# Designing a minibinder against a Pseudomonas ferric uptake regulator family protein

How does a small protein grip a surface where arginines surround exposed leucines, serines and threonines? Charged and hydroxyl groups give up water reluctantly and need replacement partners, while nonpolar groups favor burial. A largely helical site on a ferric uptake regulator family protein from Pseudomonas poses this problem for a 94-residue minibinder.

Target sequence: MTQSRASEPARRILAHAGLRTSLPRLVVLSAFHEQDAYTVEELYQRLREPTNSITQACVQSTLRSLGRSGVLVRDAQRRYRLAPSFAMALGEEGEARRLQ

Starting binder: QEVDYAELFENEKNFKNFVKKHIKADAKFFGVDEKLTDTLLKQFLKKYKKQVSTIRKKIIEYAKLGDEGDEERDDLLQELYDLEFDFVEDYVSQ

Folding the sequences together gives this model.
């Protein structure tokens, strides 16, 4: 059994925010790098794959929940992005890894 | 286009298929053979029978409120996803 290392930053964000880990939250958060912003549809199109059955409804529910929790913020164009403190923490993690 | 959760969840077959899709995705994430999905679904629904029944009924109730129920509905959906994920994670930890 292996868990993806790609999901580790998302797990840390969820832990810091006091949210339980779930697949929708991991998948949705893992798509956001420091400066990414997506509408529900844009993110759904990015996440859909022949082997992934995530639905647009699931993406919408998850984004709304993460927005209410303060992990994501939504702008006037209805695009979600990481809240600044979480985006900054993600960038610092990437910098630390490159320096090792 | 928004999903009509009241209509979707009032039908037992549709509700089980909704959960089954998530169990399948969780199984794939944890490296469980996706052919076990029906077995996992049955075990999940048996283990969490009362909690899932309560969440399902509340989602139907809030969905019928339209926009005023959206936040509560979404929170209950996330709770259901948490149970599904925890179940499959526990399965692989044994």
């Amino acid at each position: 059994m292996t868990q993806s290392r790609a999901s580790e930053p998302a797990r840390r964000i969820l832990a810091h925010a006091g949210l339980r880990t779930s697949l929708p939250r991991l998948v949705v958060l893992s798509a956001f790098h420091e400066q990414d912003a997506y509408t529900v549809e844009e993110l759904y199109q990015r996440l859909r794959e022949p082997t992934n059955s995530i639905t647009q409804a699931c993406v919408q529910s998850t984004l709304r929940s993460l927005g209410r929790s303060g992990v994501l913020v939504r702008d006037a164009q209805r695009r979600y992005r990481l809240a600044p403190s979480f985006a900054m923490a993600l960038g610092e993690e990437g910098e630390a890894r490159r320096l090792q | 286009q928004e999903v009509d959760y009241a209509e979707l969840f009032e039908n037992e077959k549709n509700f089980k298929n909704f959960v089954k899709k998530h169990i399948k995705a969780d199984a794939k994430f944890f490296g469980v053979d996706e052919k076990l999905t029906d077995t996992l679904l049955k075990q999940f629904l048996k283990k969490y029978k009362k909690q899932v029944s309560t969440i399902r009924k509340k989602i139907i109730e809030y969905a019928k409120l339209g926009d005023e129920g959206d936040e509560e509905r979404d929170d209950l959906l996330q709770e259901l996803y948490d149970l599904e994920f925890d179940f499959v994670e526990d399965y692989v930890s044994q």

Nothing here was measured: structures and outcomes alike are computed predictions. Each mutant is made from the best binder so far, called the parent. Residues belong to the binder unless assigned to the target.

## Mutant 1

Problem: Would aspartate 74 to tyrosine disrupt binding?

Solution: Yes, predicted binding is weaker, and the parent stays. Asp74, in helix 4, rests against target Ser61 and forms a salt bridge with target Arg64. The mutant has no reliable pose, but lost charge and added bulk are plausible causes.

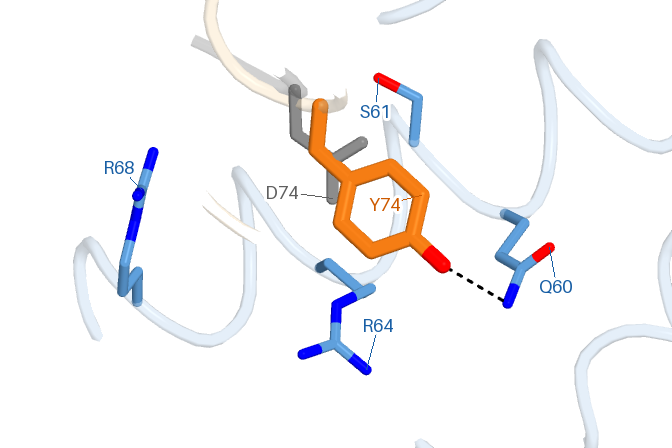
Aspartate 74 (gray) to tyrosine (orange), with target Gln60, Ser61, Arg64 and Arg68 in blue. The close-ups each come from a single predicted structure, whose polar contacts are dashed; the description keeps to bonds found in a majority of the models.

## Mutant 2

Problem: Rate aspartate 26 to methionine for its effect on binding.

Solution: Harmful, the prediction says, so it is dropped. Asp26, in helix 2, only grazes target Leu23, whereas methionine packs against it. That apparently suitable nonpolar contact does not explain the loss.

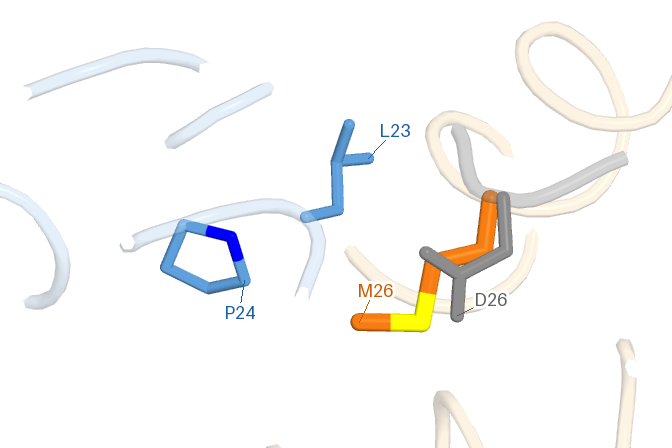
Aspartate 26 to methionine, beside target Leu23 and Pro24.

## Mutant 3

Problem: Does phenylalanine 85 to arginine improve or worsen binding?

Solution: It greatly worsens predicted binding and is discarded. Phe85, in helix 4, lies against target Thr21, Ser22, Leu23 and Leu26. The mutant cannot be placed with confidence. Arginine probably fits this partly nonpolar patch poorly, and it brings positive charge toward an already positive surface.

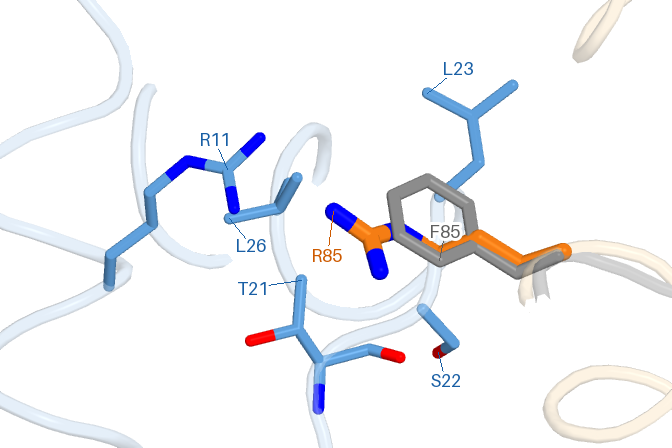
Phenylalanine 85 to arginine, overlaid on the parent's pose, with target Arg11, Thr21, Ser22, Leu23 and Leu26.

## Mutant 4

Problem: True or false: combining aspartate 26 to glutamate, phenylalanine 29 to glycine and aspartate 70 to threonine would outperform the parent.

Solution: False, it is predicted to underperform badly, and the parent stays. In the parent, Asp26 brushes target Leu23, Phe29 in helix 2 covers target Leu23 and Leu26, and Asp70 in helix 4 pairs with target Arg64. No dependable pose emerges for the mutant. Glycine removes the ring and may loosen the helix, but no single mutation can be blamed.

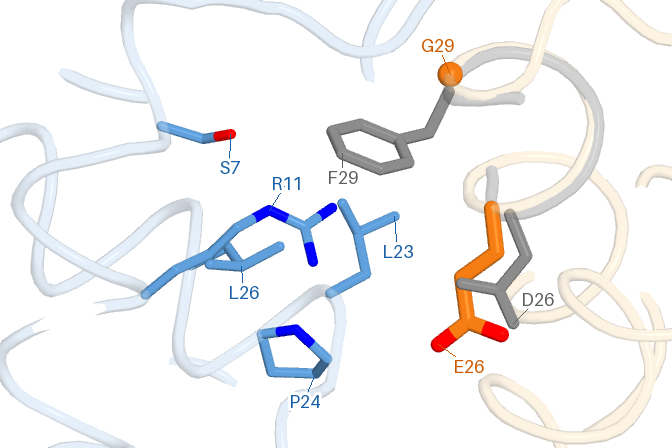
Phenylalanine 29 to glycine and aspartate 26 to glutamate, overlaid on the parent's pose, near target Leu23, Pro24 and Leu26.

## Mutant 5

Problem: Could aspartate 70 to glutamine boost binding?

Solution: Yes, predicted binding rises sharply, and this mutant becomes the parent. The salt bridge to target Arg64 gives way to a hydrogen bond and packing against the same arginine. Asp74 also gains a hydrogen bond to target Ser61. The longer, neutral amide may engage the arginine without crowding more negative charge beside Asp74.

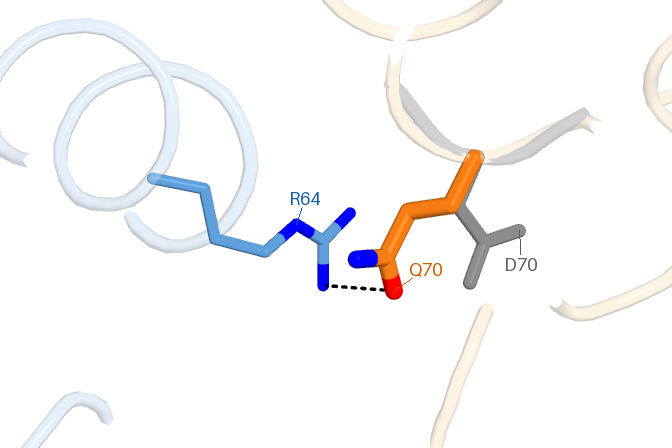
Aspartate 70 to glutamine, beside target Arg64.

## Mutant 6

Problem: True or false: glutamate 71 to aspartate weakens binding.

Solution: False; predicted binding barely shifts, and the parent stays. Glu71, in helix 4, leans on target Arg68. Aspartate keeps that contact and adds a salt bridge and a hydrogen bond from its backbone. However, Asp74 loses its bridge to that arginine, so the changes may cancel.

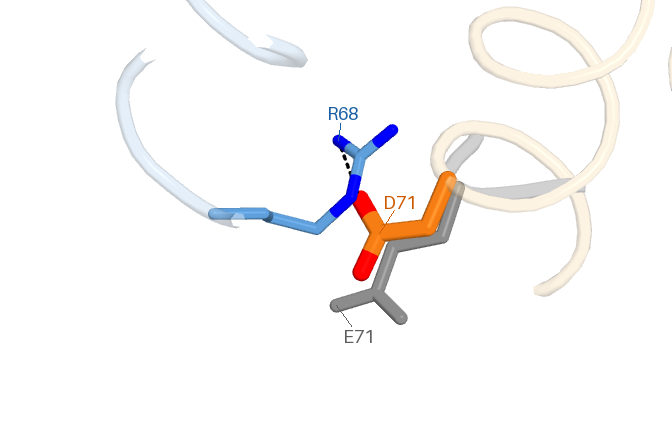
Glutamate 71 to aspartate, beside target Arg68.

## Mutant 7

Problem: Would glutamate 71 to glutamine disrupt binding?

Solution: No, modelled binding looks undisturbed, and Glu71 is retained. Glutamine rests against target Arg68 just as glutamate does, suggesting that the charge here contributes little in this parent.

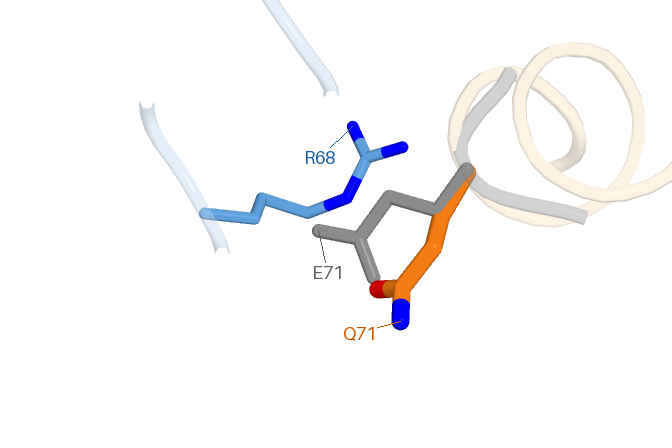
Glutamate 71 to glutamine, beside target Arg68.

## Mutant 8

Problem: Rate aspartate 74 to tyrosine again, now with Gln70 present.

Solution: Very harmful in the prediction, so Asp74 stays. In this parent it packs against and hydrogen-bonds to target Ser61 while bridging target Arg64 and Arg68. Tyrosine again leaves the pose uncertain. A bulky neutral ring probably cannot replace a compact carboxylate between these arginines.

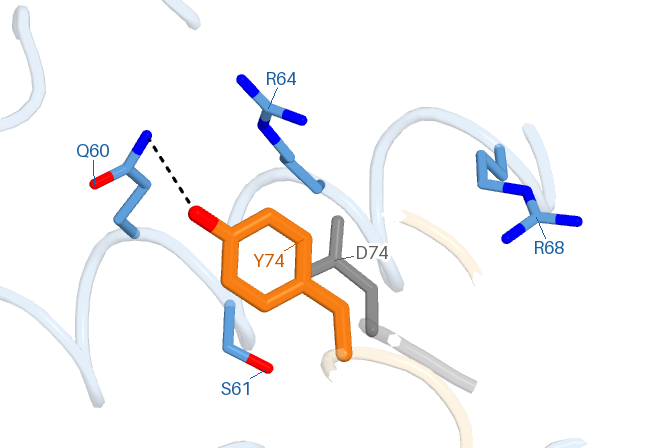
Aspartate 74 to tyrosine, among target Gln60, Ser61, Arg64 and Arg68.

## Mutant 9

Problem: Can you tell whether glutamine 70 to glutamate improves or worsens binding?

Solution: It worsens computed binding greatly, so Gln70 stays. Glutamate still lies against target Arg64 and swaps the hydrogen bond for a salt bridge, but Asp74 loses its hydrogen bond to target Ser61 and its bridge to target Arg68. Glutamate matches glutamine in length, and both acids fare much worse, so the amide's neutrality seems to be its advantage.

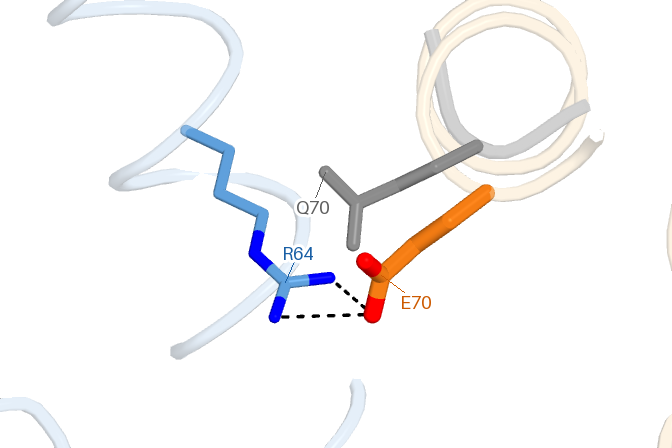
Glutamine 70 to glutamate, beside target Arg64.

## Mutant 10

Problem: True or false: the valine 3 to tyrosine mutant would outperform the parent.

Solution: False, the two are predicted to tie, and the parent stays. From the amino-terminal loop, either side chain touches target Ala57. Asp74 gains packing against target Arg64, and Arg73 no longer sits near that like charge, yet no net benefit appears.

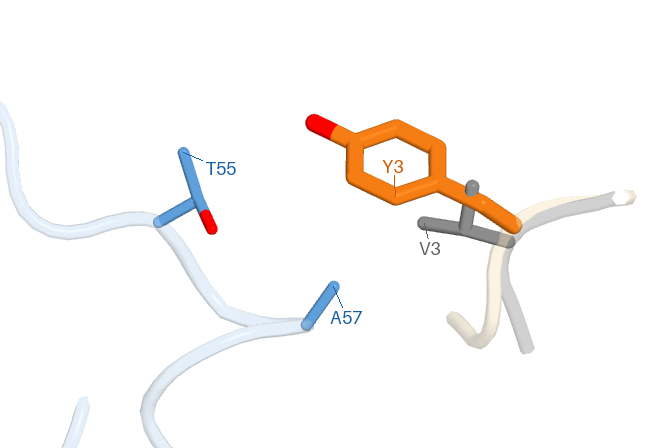
Valine 3 to tyrosine, near target Thr55 and Ala57.

## Mutant 11

Problem: Could aspartate 74 to glutamate boost affinity?

Solution: No, it is expected to reduce affinity and is dropped. Glutamate keeps the bridges to target Arg64 and Arg68 and packs against target Ser61 and Arg64, but loses the hydrogen bond to the serine. Charge alone seems insufficient: the extra methylene probably misplaces the carboxylate.

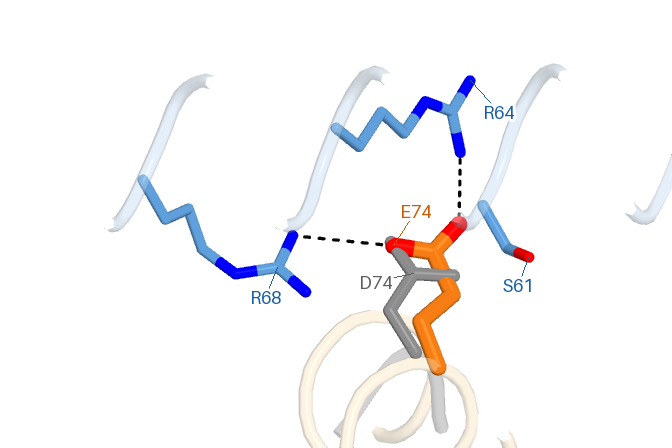
Aspartate 74 to glutamate, among target Ser61, Arg64 and Arg68.

## Mutant 12

Problem: True or false: glutamate 2 to alanine, valine 3 to alanine and phenylalanine 85 to aspartate together weaken binding.

Solution: True, predicted binding is far weaker, and none is kept. In the parent, Glu2 pairs with target Arg64, Val3 touches target Ala57, and Phe85 covers the patch around target Leu23. The mutant has no trustworthy placement. Losing the ring is a reasonable suspect given mutant 3, but this combination does not isolate it.

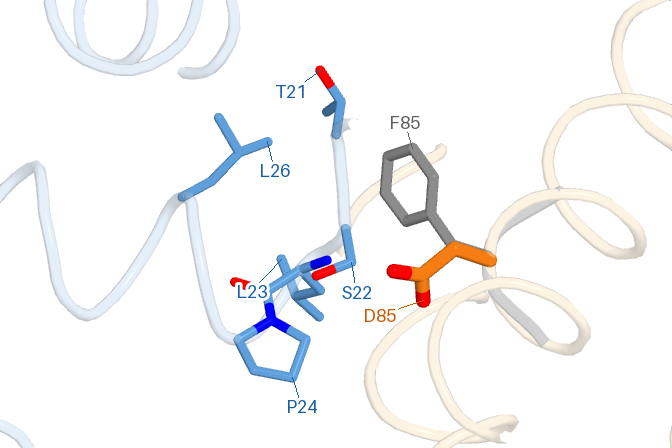
Phenylalanine 85 to aspartate, overlaid on the parent's pose, with target Thr21, Ser22, Leu23, Pro24 and Leu26.

## Mutant 13

Problem: Would aspartate 86 to alanine disrupt binding?

Solution: No, computed binding holds steady, and the parent stays. Asp86, in helix 4, forms a salt bridge with target Arg20, while alanine makes no lasting contact. The backbone of Glu71 gains a hydrogen bond to target Arg68. Either that compensates, or the bridge is worth little, as is common for exposed ion pairs.

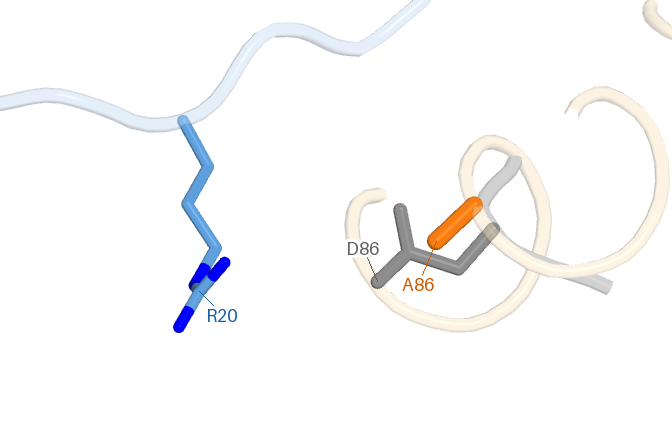
Aspartate 86 to alanine, near target Arg20.

## Mutant 14

Problem: Rate valine 3 to alanine for its effect on binding.

Solution: Neutral, by prediction, so Val3 stays. Alanine nearly loses touch with target Ala57, and Arg73 is no longer close to target Arg64. With larger and smaller residues both tolerated, position 3 appears to carry little load.

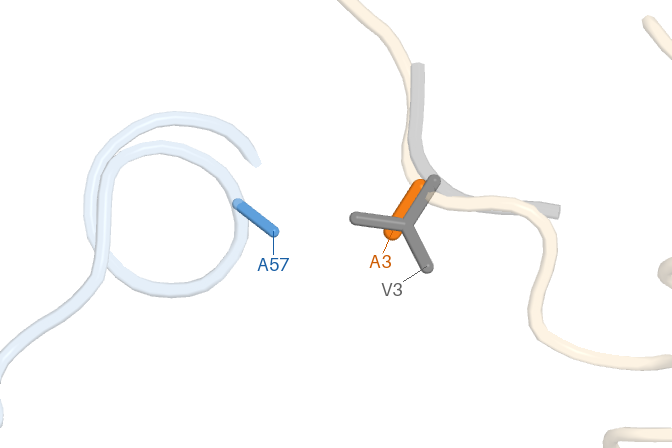
Valine 3 to alanine, near target Ala57.

## Mutant 15

Problem: Does glutamine 78 to asparagine improve or worsen binding?

Solution: It worsens predicted binding severely and is discarded. Gln78, in helix 4, hydrogen-bonds to target Ser61 and Thr62 and rests on target Ser65. Asparagine only skims these residues and target Arg25. Asp74 also loses its hydrogen bond to target Ser61, although Glu2 gains one to target Gln60. The same amide on a shorter arm apparently cannot reach its partners.

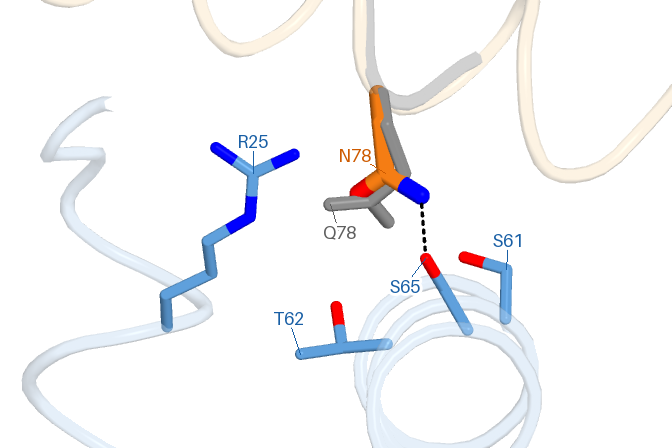
Glutamine 78 to asparagine, among target Arg25, Ser61, Thr62 and Ser65.

## Mutant 16

Problem: True or false: the glutamate 2 to leucine mutant would outperform the parent.

Solution: False, a tie is predicted, and Glu2 stays. This loop residue trades its salt bridge with target Arg64 for packing against target Gln56, Ala57 and Gln60, while the Glu71 backbone gains a hydrogen bond to target Arg68. The exchange seems roughly even.

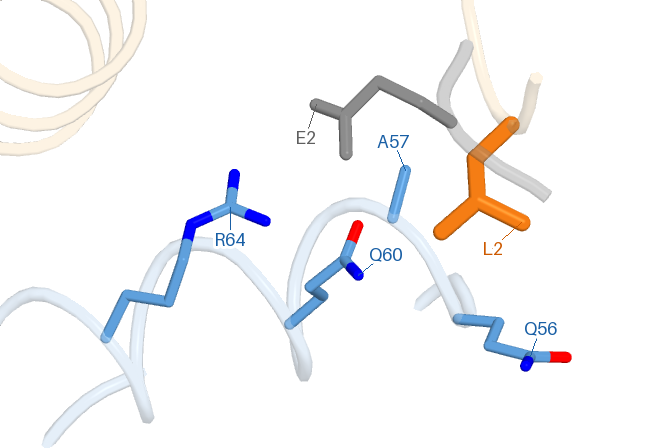
Glutamate 2 to leucine, near target Gln56, Ala57, Gln60 and Arg64.

## Mutant 17

Problem: Could lysine 28 to arginine boost binding?

Solution: No, modelled binding stays level, and the parent is unchanged. Lys28, in helix 2, scarcely reaches target Thr51. Arginine lies against that loop residue and hydrogen-bonds to its backbone, but the cost of ordering a flexible side chain may offset the gain.

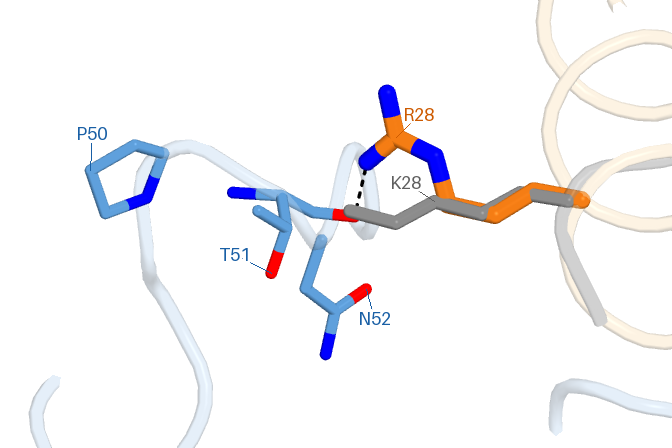
Lysine 28 to arginine, beside target Pro50, Thr51 and Asn52.

## Mutant 18

Problem: True or false: aspartate 75 to glutamate makes a weaker binder.

Solution: False, it is predicted to bind more strongly and becomes the parent. Glu75, in helix 4, keeps the salt bridge to target Arg68 and adds a hydrogen bond to target Ser65, probably through its longer reach. Asp74 now bonds to target Ser61 through its backbone instead of its side chain and packs against target Arg64 and Arg68. Val3 loses its packing against target Ala57.

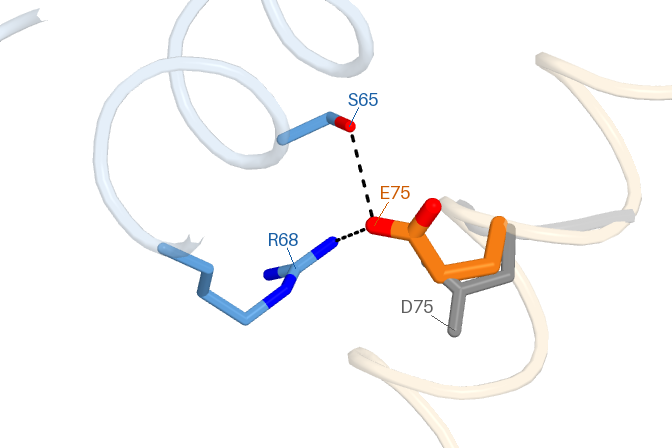
Aspartate 75 to glutamate, beside target Ser65 and Arg68.

## Mutant 19

Problem: Would glutamine 1 to asparagine, glutamate 71 to aspartate and aspartate 82 to serine together disrupt binding?

Solution: No, they enhance predicted binding, and all are kept. Residue 1 shifts its glancing contact from target Gln60 to target Gln56 and Ala57. Asp71 adds a salt bridge and a backbone hydrogen bond to its packing against target Arg68. Ser82, in helix 4, gives up bridges to target Arg20 and Arg25, still touches the former, and hydrogen-bonds to the backbone of target Thr21.

Elsewhere, Glu75 gains a bridge to target Arg25, and Gln78 gains hydrogen bonds to target Ser22 and Arg25. Glu2 loses its bridge to target Arg64, and Asp74 loses its packing there and its backbone bond to target Ser61. Removing Asp82 may free target Arg25 for new partners, but credit cannot be assigned, and Asp71 alone was neutral in an earlier parent.

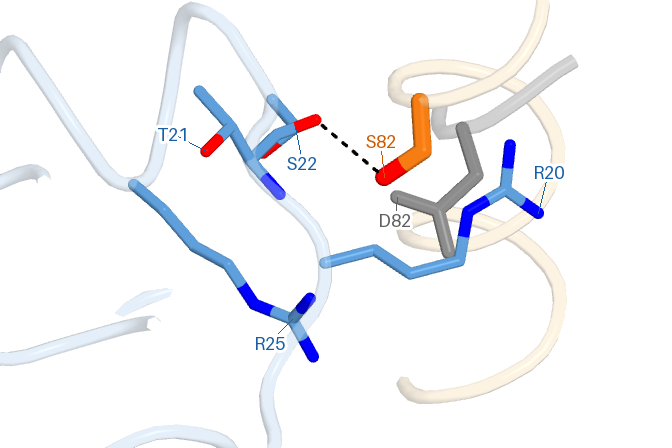
Aspartate 82 to serine, among target Arg20, Thr21, Ser22 and Arg25.

## What this target wants

Mutant 19 is the best design, with a confidently modelled interface and far better predicted binding than the start. It carries forward Asn1, Gln70, Asp71, Glu75 and Ser82.

Final binder: NEVDYAELFENEKNFKNFVKKHIKADAKFFGVDEKLTDTLLKQFLKKYKKQVSTIRKKIIEYAKLGDEGQDERDELLQELYSLEFDFVEDYVSQ

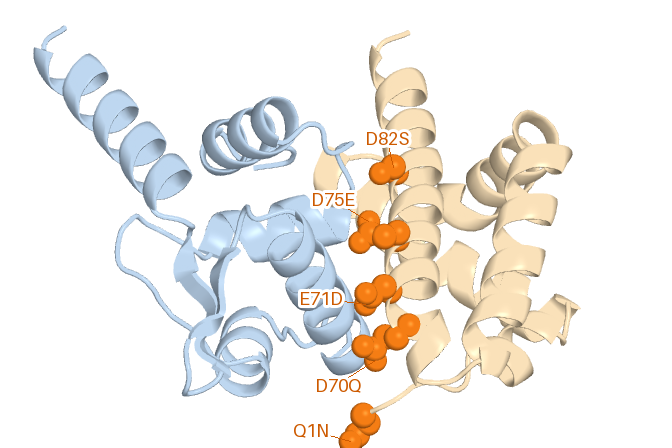
The final complex, with the target pale blue, the binder pale orange and side chains that differ from the start as orange spheres.

The predictions favor an interface carried by helix 4. At one end, aromatic Phe85 covers target Leu23 and Leu26, joined by Phe29 from helix 2, while Tyr81 rests on target Pro24 and Cys58. Of these rings, only Phe85 was mutated alone. In the middle, Gln78 supplies an amide long enough to reach the target's hydroxyl groups. Around target Arg64 and Arg68, the favored arrangement is a neutral amide at binder position 70, a short acid at 74 and a longer acid at 75. Asn1, Asp71 and Ser82 are favored only as a set.

The changes tried alone at binder positions 2, 3, 28, 71 and 86 make little predicted difference. The predictions argue against charge at 85, a shorter amide at 78, a larger residue at 74, methionine at 26 and an acid at 70. Even on this arginine-rich surface, they favor well-placed acids over simply having more of them.